# A nanobody against the basic helix of PqqD

An arginine stood in the middle of the site, on a helix where basic side chains were interspersed with leucines and alanine. The target was coenzyme PQQ synthesis protein D (PqqD) from Paenibacillaceae, and the binder was a nanobody. All structures and effects described here came from computation, not from experiment.

Target sequence: MSNINCNSVVSRTPGVVTRKEENRKFIVYNPATDEIHLLQPVAHAILKLCEYSCEVDKLASIASEEIPALGCEEGKMAVWKLLERLEQRKLVTISN

Starting nanobody, numbered sequentially along the chain: EVQLLESGGGLVQAGDSLRLSCAASGRTVSDFNMGWFRQAPGKEREFVAAISWFRGITYYADSVKGRFTISRDNAKNTVYLQMNSLKPEDTAIYYCAAVDILDDGELTSPDEYDYWGQGTQVTVSS

Structure prediction before any mutation:
């Protein structure tokens, strides 16, 4: 399990490619792992915000402002959970 | 990988209540949207209830609204279906299902769920 904290830095894994599909899903391919992932729109939007390296706490604030589904008090916790899951799929890298 | 095990089914009379449990192992239920589906003999698997990972928003089939309640207990890694005012048409095999929070879609569609339990029989007699 990752030890994500407010000082952690997250960035999108290099080389990941995305394509929008029907039914509001996104196909995401990671050439380093040769794996294909399906992401729902909110998860994809967070992955897009990770294009540039950013502290997790700052990313959570940006996501809650820019992604309407996350614009509530619980939204930052949702971002942390989604980042943890994306890291487990090797779609982002998190360093402490 | 997550494994799902339903329990709590049985034979009851119309008007009775029953609580189904879905115990998860291997991974935490908080990583998933969770749903209950049912299949009567000769029929397709149909949606019963779902609970979202984020904020615990619940969804119900029209046929069970007001009678059934889905809930989640993260400490016990278990999802429940409380079934009140049972009717003979509720007779079915009940299945617990899960889909990862990253790749979910419509929670009312069985095709969107990746993980399934083996099912538990509920029989409601007149």
């Amino acid at each position: 399990m990752s030890n994500i904290n407010c000082n952690s830095v997250v960035s999108r894994t290099p080389g990941v490619v995305t394509r929008k599909e029907e039914n509001r899903k996104f196909i995401v391919y990671n050439p380093a792992t040769d794996e294909i992932h399906l992401l729902q729109p909110v998860a994809h939007a967070i992955l897009k915000l990770c294009e540039y390296s950013c502290e997790v706490d700052k990313l959570a604030s940006i996501a809650s402002e820019e992604i309407p589904a996350l614009g509530c008090e619980e939204g930052k916790m949702a971002v942390w959970k989604l980042l943890e899951r994306l890291e487990q799929r090797k779609l982002v890298t998190i360093s402490n | 990988e997550v494994q799902l095990l339903e329990s709590g089914g049985g034979l009851v009379q119309a008007g009775d209540s029953l609580r189904l449990s879905c115990a998860a192992s291997g991974r935490t239920v908080s990583d998933f949207n969770m749903g209950w589906f049912r299949q009567a003999p000769g029929k397709e698997r149909e949606f019963v209830a779902a609970i979202s990972w984020f904020r615990g928003i619940t969804y119900y089939a029209d046929s069970v609204k007001g009678r059934f309640t889905i809930s989640r207990d993260n400490a016990k890694n278990t999802v429940y279906l409380q079934m009140n005012s049972l009717k003979p048409e509720d007779t079915a095999i009940y299945y617990c299902a899960a889909v990862d929070i990253l790749d979910d879609g419509e929670l009312t569609s069985p095709d969107e769920y990746d993980y399934w339990g083996q099912g538990t029989q509920v029989t409601v007699s007149s």

That arginine was the target's R85, flanked along the helix by K81 and R89. The binder's D31 in CDR1 paired with K81, while its W53 and F54 in CDR2 lay around the target's A78. Its CDR3 reached from the helix to the target's L38 and Q40.

## CDR3 on the helix and CDR2 beside it

With D31E/F54Y/L102F applied, binding to PqqD was predicted to fall sharply. The binder's D31 had formed a salt bridge with K81, and F54 had rested on the target's L70, C72, E74 and A78. L102 had lain against R85, L86 and R89, with a main-chain hydrogen bond to Q40. The mutant found no reliable pose. Every swap added bulk, which may have crowded the interface, but none could be singled out.

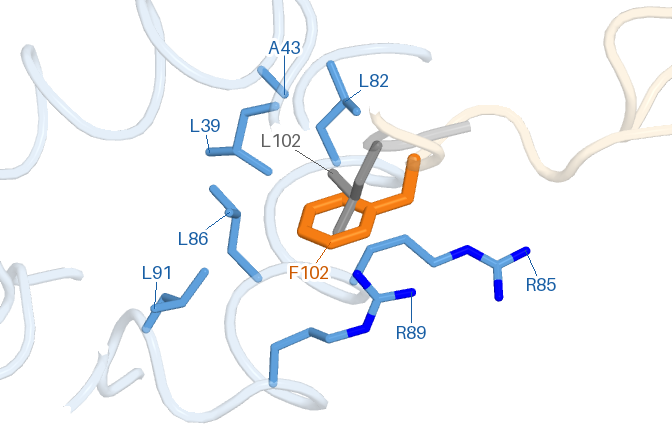
L102F near the target's L39, R85, L86 and R89, with the old side chain gray, the new one orange and target residues blue. Here and below, any dashes link polar atoms that lie close in one sampled model; some don't hold up in repeat predictions, and the text doesn't count them.

D31E/L102E left the running best far ahead as a predicted binder, and the mutant could not be placed with confidence. A glutamate might seem to suit the target's R85 and R89, but the binder's L102 had also covered L86, a poor neighbor for a charge. The longer acid at 31 may have contributed too.

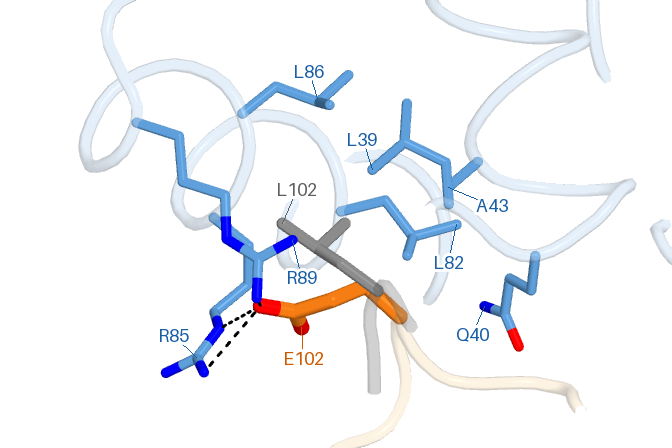
L102E with the target's Q40, R85, L86 and R89.

According to the prediction, F54V made the binder much worse at holding the target. This swap alone was enough to lose a dependable pose. Valine kept the hydrophobic character but probably could not span the target's L70, C72, E74 and A78 as the ring had.

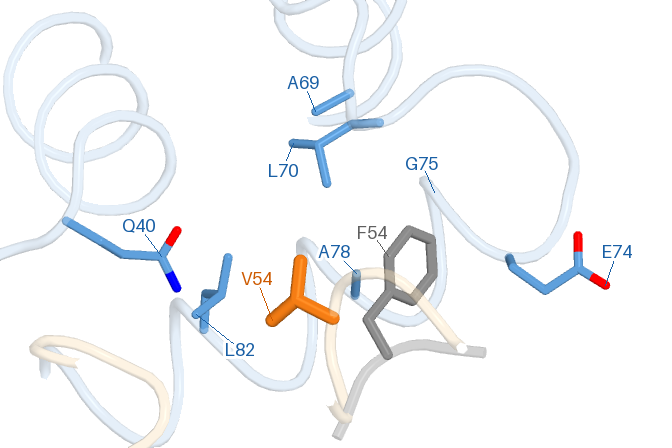
F54V beside the target's L70, E74 and A78.

## CDR1 and the contacts around the target's Q40

Upon V29I, the complex was expected to form about as readily as before, and the swap was not kept. Neither side chain touched the target consistently. New contacts appeared in CDR3, from L102, D103 and D104 to the target's L39, K25 and Q40 respectively, without any clear benefit.

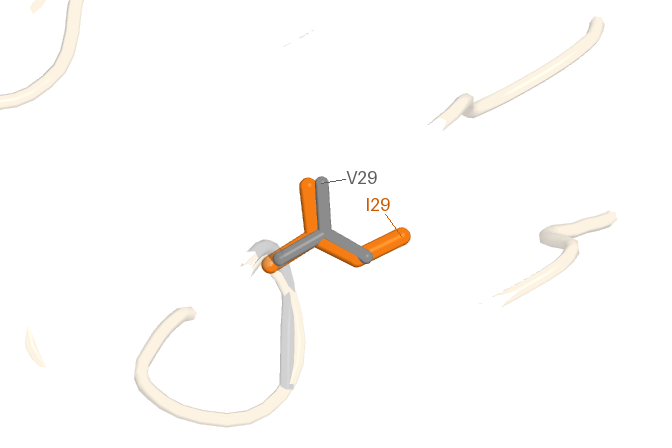
V29I, with no target residue near enough to draw.

With V29I/I101L/D104Y applied, predicted binding was enhanced, and this mutant became the running best. Position 29 stayed out of contact. The binder's L101 did what isoleucine had done, lying on K81, L82 and R85 and hydrogen bonding to Q40 through its backbone. D104 had only grazed the target's K25 and Q40, whereas Y104 packed against Q40, although D103 lost its contact with L38. The added aromatic surface was a plausible source of the gain, but it was never tested alone.

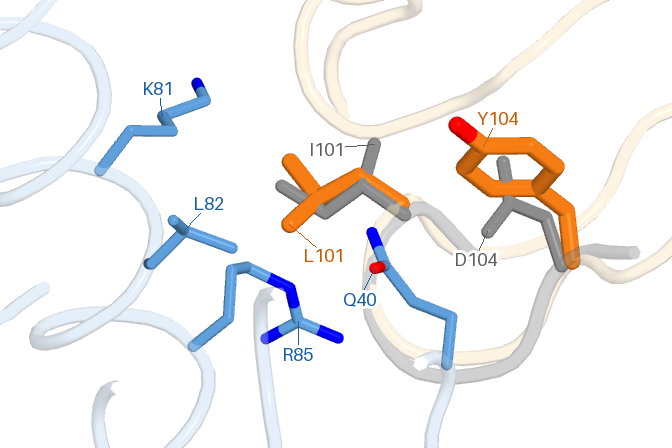
I101L and D104Y with the target's Q40, K81, L82 and R85.

## The patch at the target's C72 and the charged helix face

Against this new running best, F54I/R55G/G105R was computed to be a far poorer binder, with no convincing pose. The binder's F54 had covered C72, E74 and A78, R55 had leaned on C72, and G105 had brushed K25. Losing the ring echoed F54V, though removing the R55 side chain or bringing an arginine near the target's K25 could also have hurt.

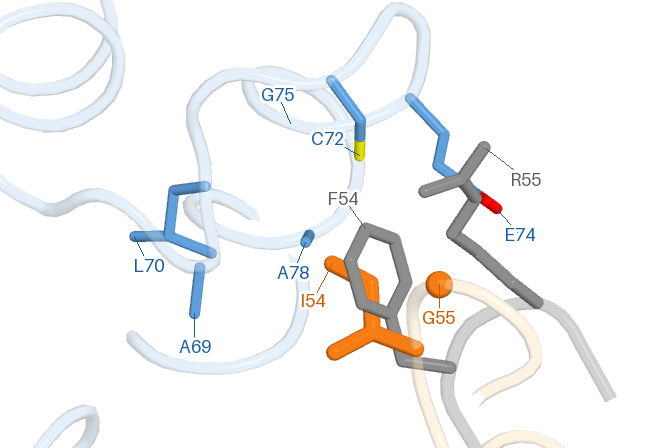
F54I and R55G near the target's L70, C72, E74 and A78.

D31Y/D100K made the binder much worse at holding PqqD in the prediction, and the pose became uncertain. The binder's D31 had paired with K81, and D100 with R85 and R89. The swaps removed these acids and set a lysine opposite the arginines, presumably turning attraction into repulsion.

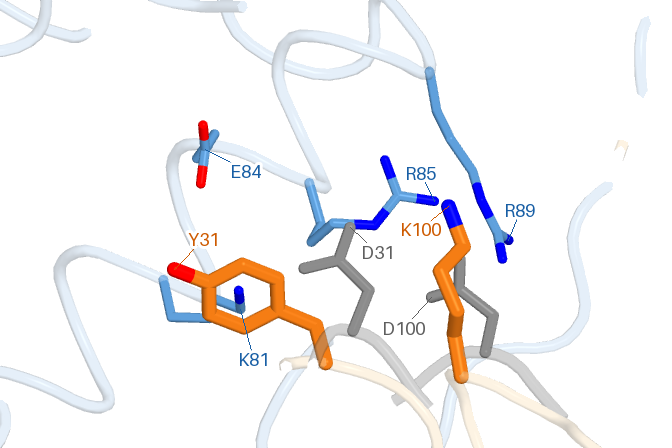
D31Y and D100K laid onto the earlier design's pose, with the target's K81, R85 and R89.

Upon D100S/L102I/G105P, the modelled complex formed far less readily, and no trustworthy pose emerged. Serine could not replace the charge that D100 had offered the target's R85 and R89. Isoleucine branches closer to the backbone than L102, which had fitted among A43, R85, L86 and R89, and proline would restrict the loop near K25. Any of these might have been responsible.

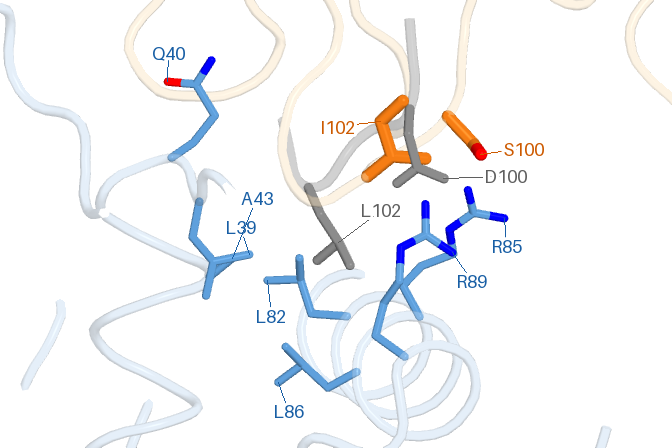
L102I and D100S with the target's Q40, A43, R85, L86 and R89.

## Along CDR3

With V99R applied, binding was predicted to improve, and the swap was carried forward. Neither valine nor arginine made a lasting contact with the target, so direct contacts did not explain the gain. The binder's Y104 did pick up packing against the target's L38, so the arginine may have acted through the shape of the loop.

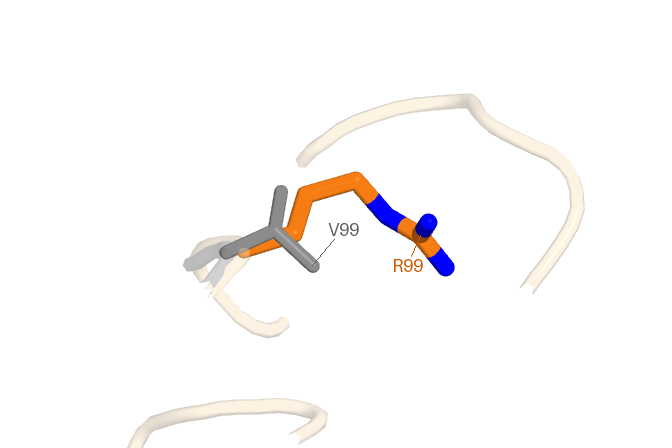
V99R, with no target residue within drawing range.

L101M/L102A/Y104F fell far behind the running best in predicted binding and had no well-defined pose. By then the binder's Y104 lay on the target's R24, K25 and L38, hydrogen bonding to the backbone of N23 and pairing main chain to main chain with L38. Phenylalanine lacked its hydroxyl, alanine gave up most of L102's reach toward L86, and methionine put a more flexible chain on L82. Their separate costs could not be resolved.

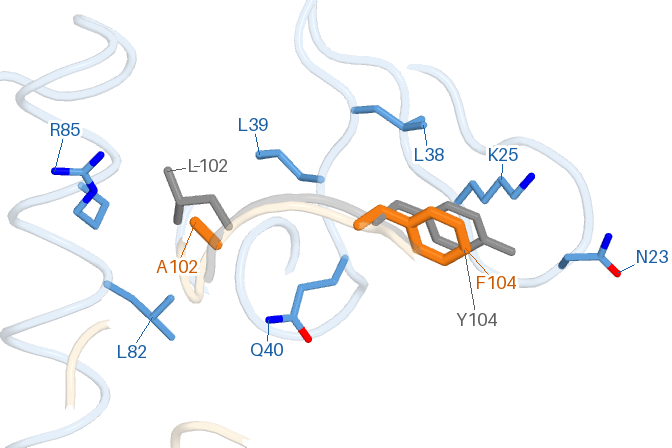
Y104F and L102A with the target's N23, K25, L38, Q40 and R85.

The prediction had D100S/L101F holding the target much less well, again without a settled pose. The acid facing the target's R85 and R89 was gone, and a ring had to fit where leucine had nestled among K81, L82 and R85. Lost charge, crowding or both could account for it.

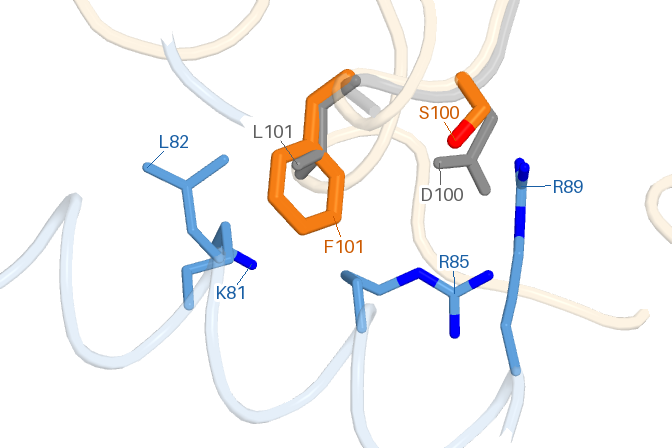
L101F and D100S overlaid on the earlier design's pose, with the target's K81, L82, R85 and R89.

Upon L102W/D103W, the complex was computed to form far less readily, and the binder could not be positioned reliably. Tryptophan was probably too large for L102's place against the target's R85, L86 and R89, and the second swap removed the acid that had paired with R89.

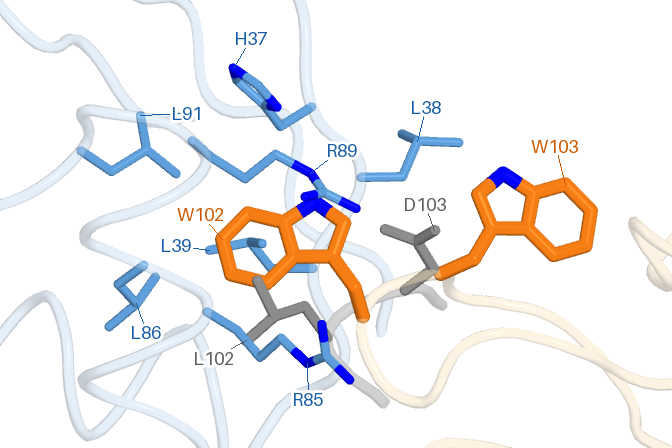
L102W and D103W near the target's L38, R85, L86 and R89.

## The acidic residues of CDR3

With E106S applied, predicted binding was roughly maintained, and the running best stayed as it was. Neither glutamate nor serine engaged the target steadily, which fitted the lack of effect.

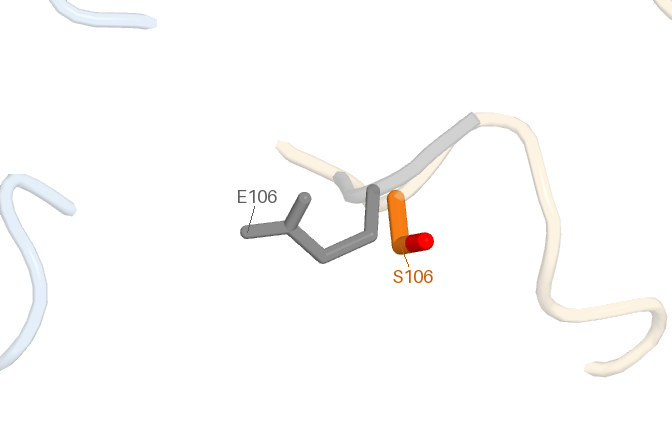
E106S, with no target residue close enough to show.

D100W left the running best the stronger predicted binder by a wide margin. Changing this position alone was enough to lose a credible pose. An indole can stack on arginine, but here it apparently could not replace the carboxylate's salt bridges to the target's R85 and R89.

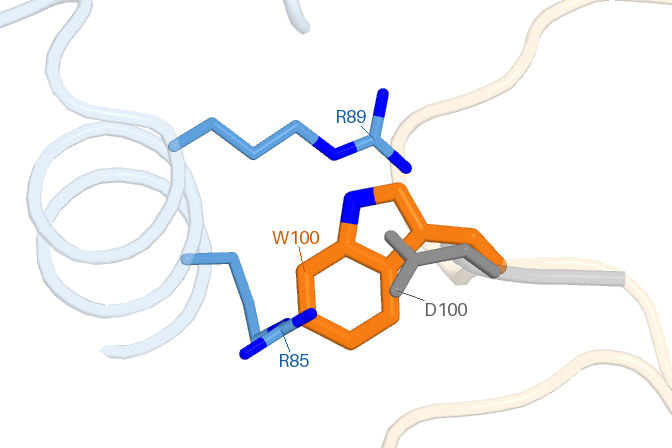
D100W placed on the earlier design's pose, facing the target's R85 and R89.

According to the prediction, D100E made the binder worse at holding the target, though less drastically than tryptophan had. The charge was conserved, yet E100 only skimmed R89 and no longer bridged to either arginine. The extra methylene probably carried the carboxylate out of position, so length seemed to matter as well as charge.

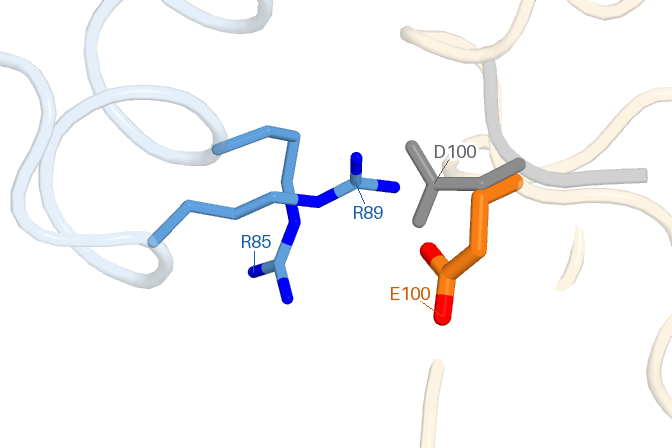
D100E opposite the target's R85 and R89.

Upon E106S/E112S, the complex was predicted to form more readily, and both swaps entered the running best. Neither position held a steady target contact before or after, although the binder's E112 had paired with K25 in the starting design. Since E106S alone had changed little, the gain presumably came from E112S or from the combination. The contacts offered no explanation.

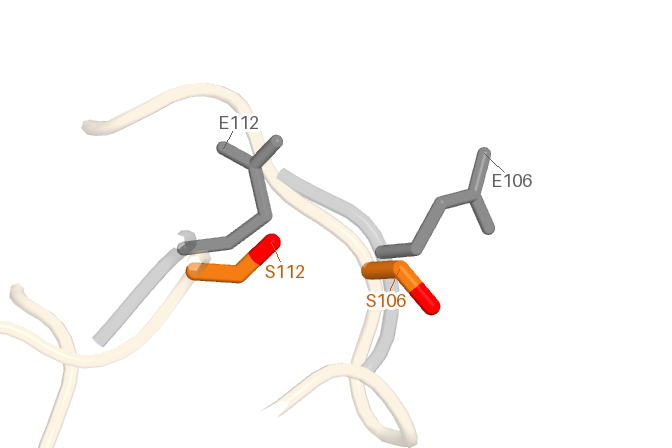
E106S and E112S, with no target residue near enough to appear.

## CDR2 and the helix flank

With R55Y/D100E applied, binding was expected to drop steeply, and no secure pose was found. The binder's R55 had rested on the target's C72, and D100 had bridged R85 and R89. D100E had already been costly in an earlier running best, and the larger loss here suggested that tyrosine at 55 added to the damage.

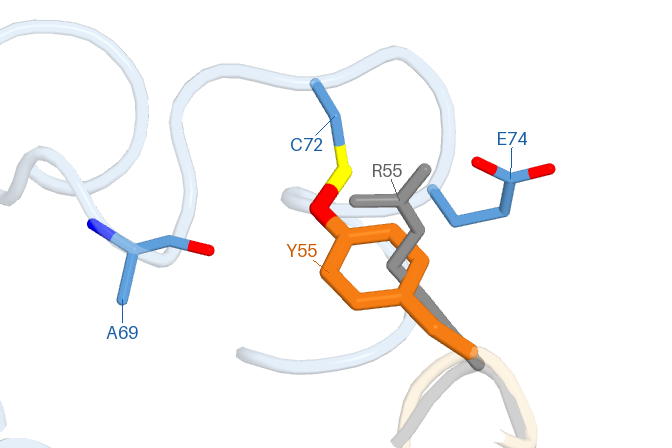
R55Y beside the target's A69, C72 and E74.

W53L left the running best far ahead in predicted binding. Tryptophan had covered the target's A78, K81 and L82, while leucine made no persistent contact. The binder's F54 gained L82 but lost L70, C72 and E74, as though it had slid toward the vacancy, and a new contact from Y104 to the target's L39 did not compensate. The large ring thus seemed both to cover the helix and to hold its neighbor in place.

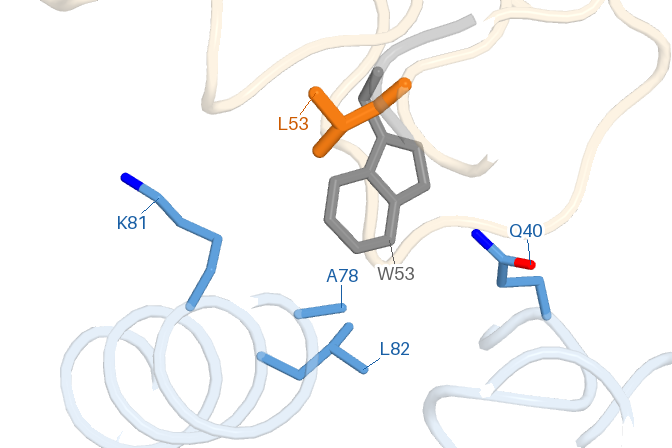
W53L with the target's Q40, A78, K81 and L82.

## The resulting complex

The best design overall carried V29I/V99R/I101L/D104Y/E106S/E112S. It was predicted to bind far better than the starting nanobody, and its interface was modelled with confidence.

Final nanobody: EVQLLESGGGLVQAGDSLRLSCAASGRTISDFNMGWFRQAPGKEREFVAAISWFRGITYYADSVKGRFTISRDNAKNTVYLQMNSLKPEDTAIYYCAARDLLDYGSLTSPDSYDYWGQGTQVTVSS

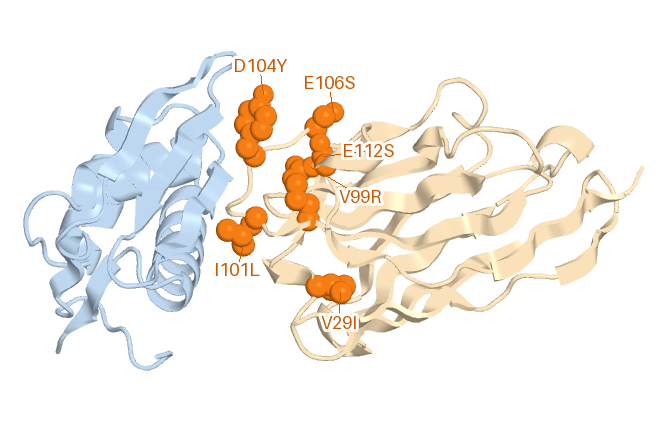
The whole final complex, with the target pale blue, the binder pale orange and the side chains that differ from the start as orange spheres.

## What PqqD wanted from a binder

The predictions favored acids facing the basic helix, above all an aspartate at binder position 100 for the target's R85 and R89. D31 and D103 complemented K81 and R89, though neither was varied alone. Large aromatics at 53 and 54 were favored over the surface from the target's L70 to L82. Leucines at 101 and 102 suited the helix around L82 and L86 while their backbone engaged Q40, and a tyrosine at 104 covered the stretch from N23 to K25 along with L38 and Q40.

The predictions argued against shrinking either CDR2 ring and against lengthening or removing the acid at 100. Every replacement of L102 also fared badly, though always in company with other swaps. Outside the direct contacts, they favored arginine at 99 and serines together at 106 and 112, for reasons the interface did not make clear.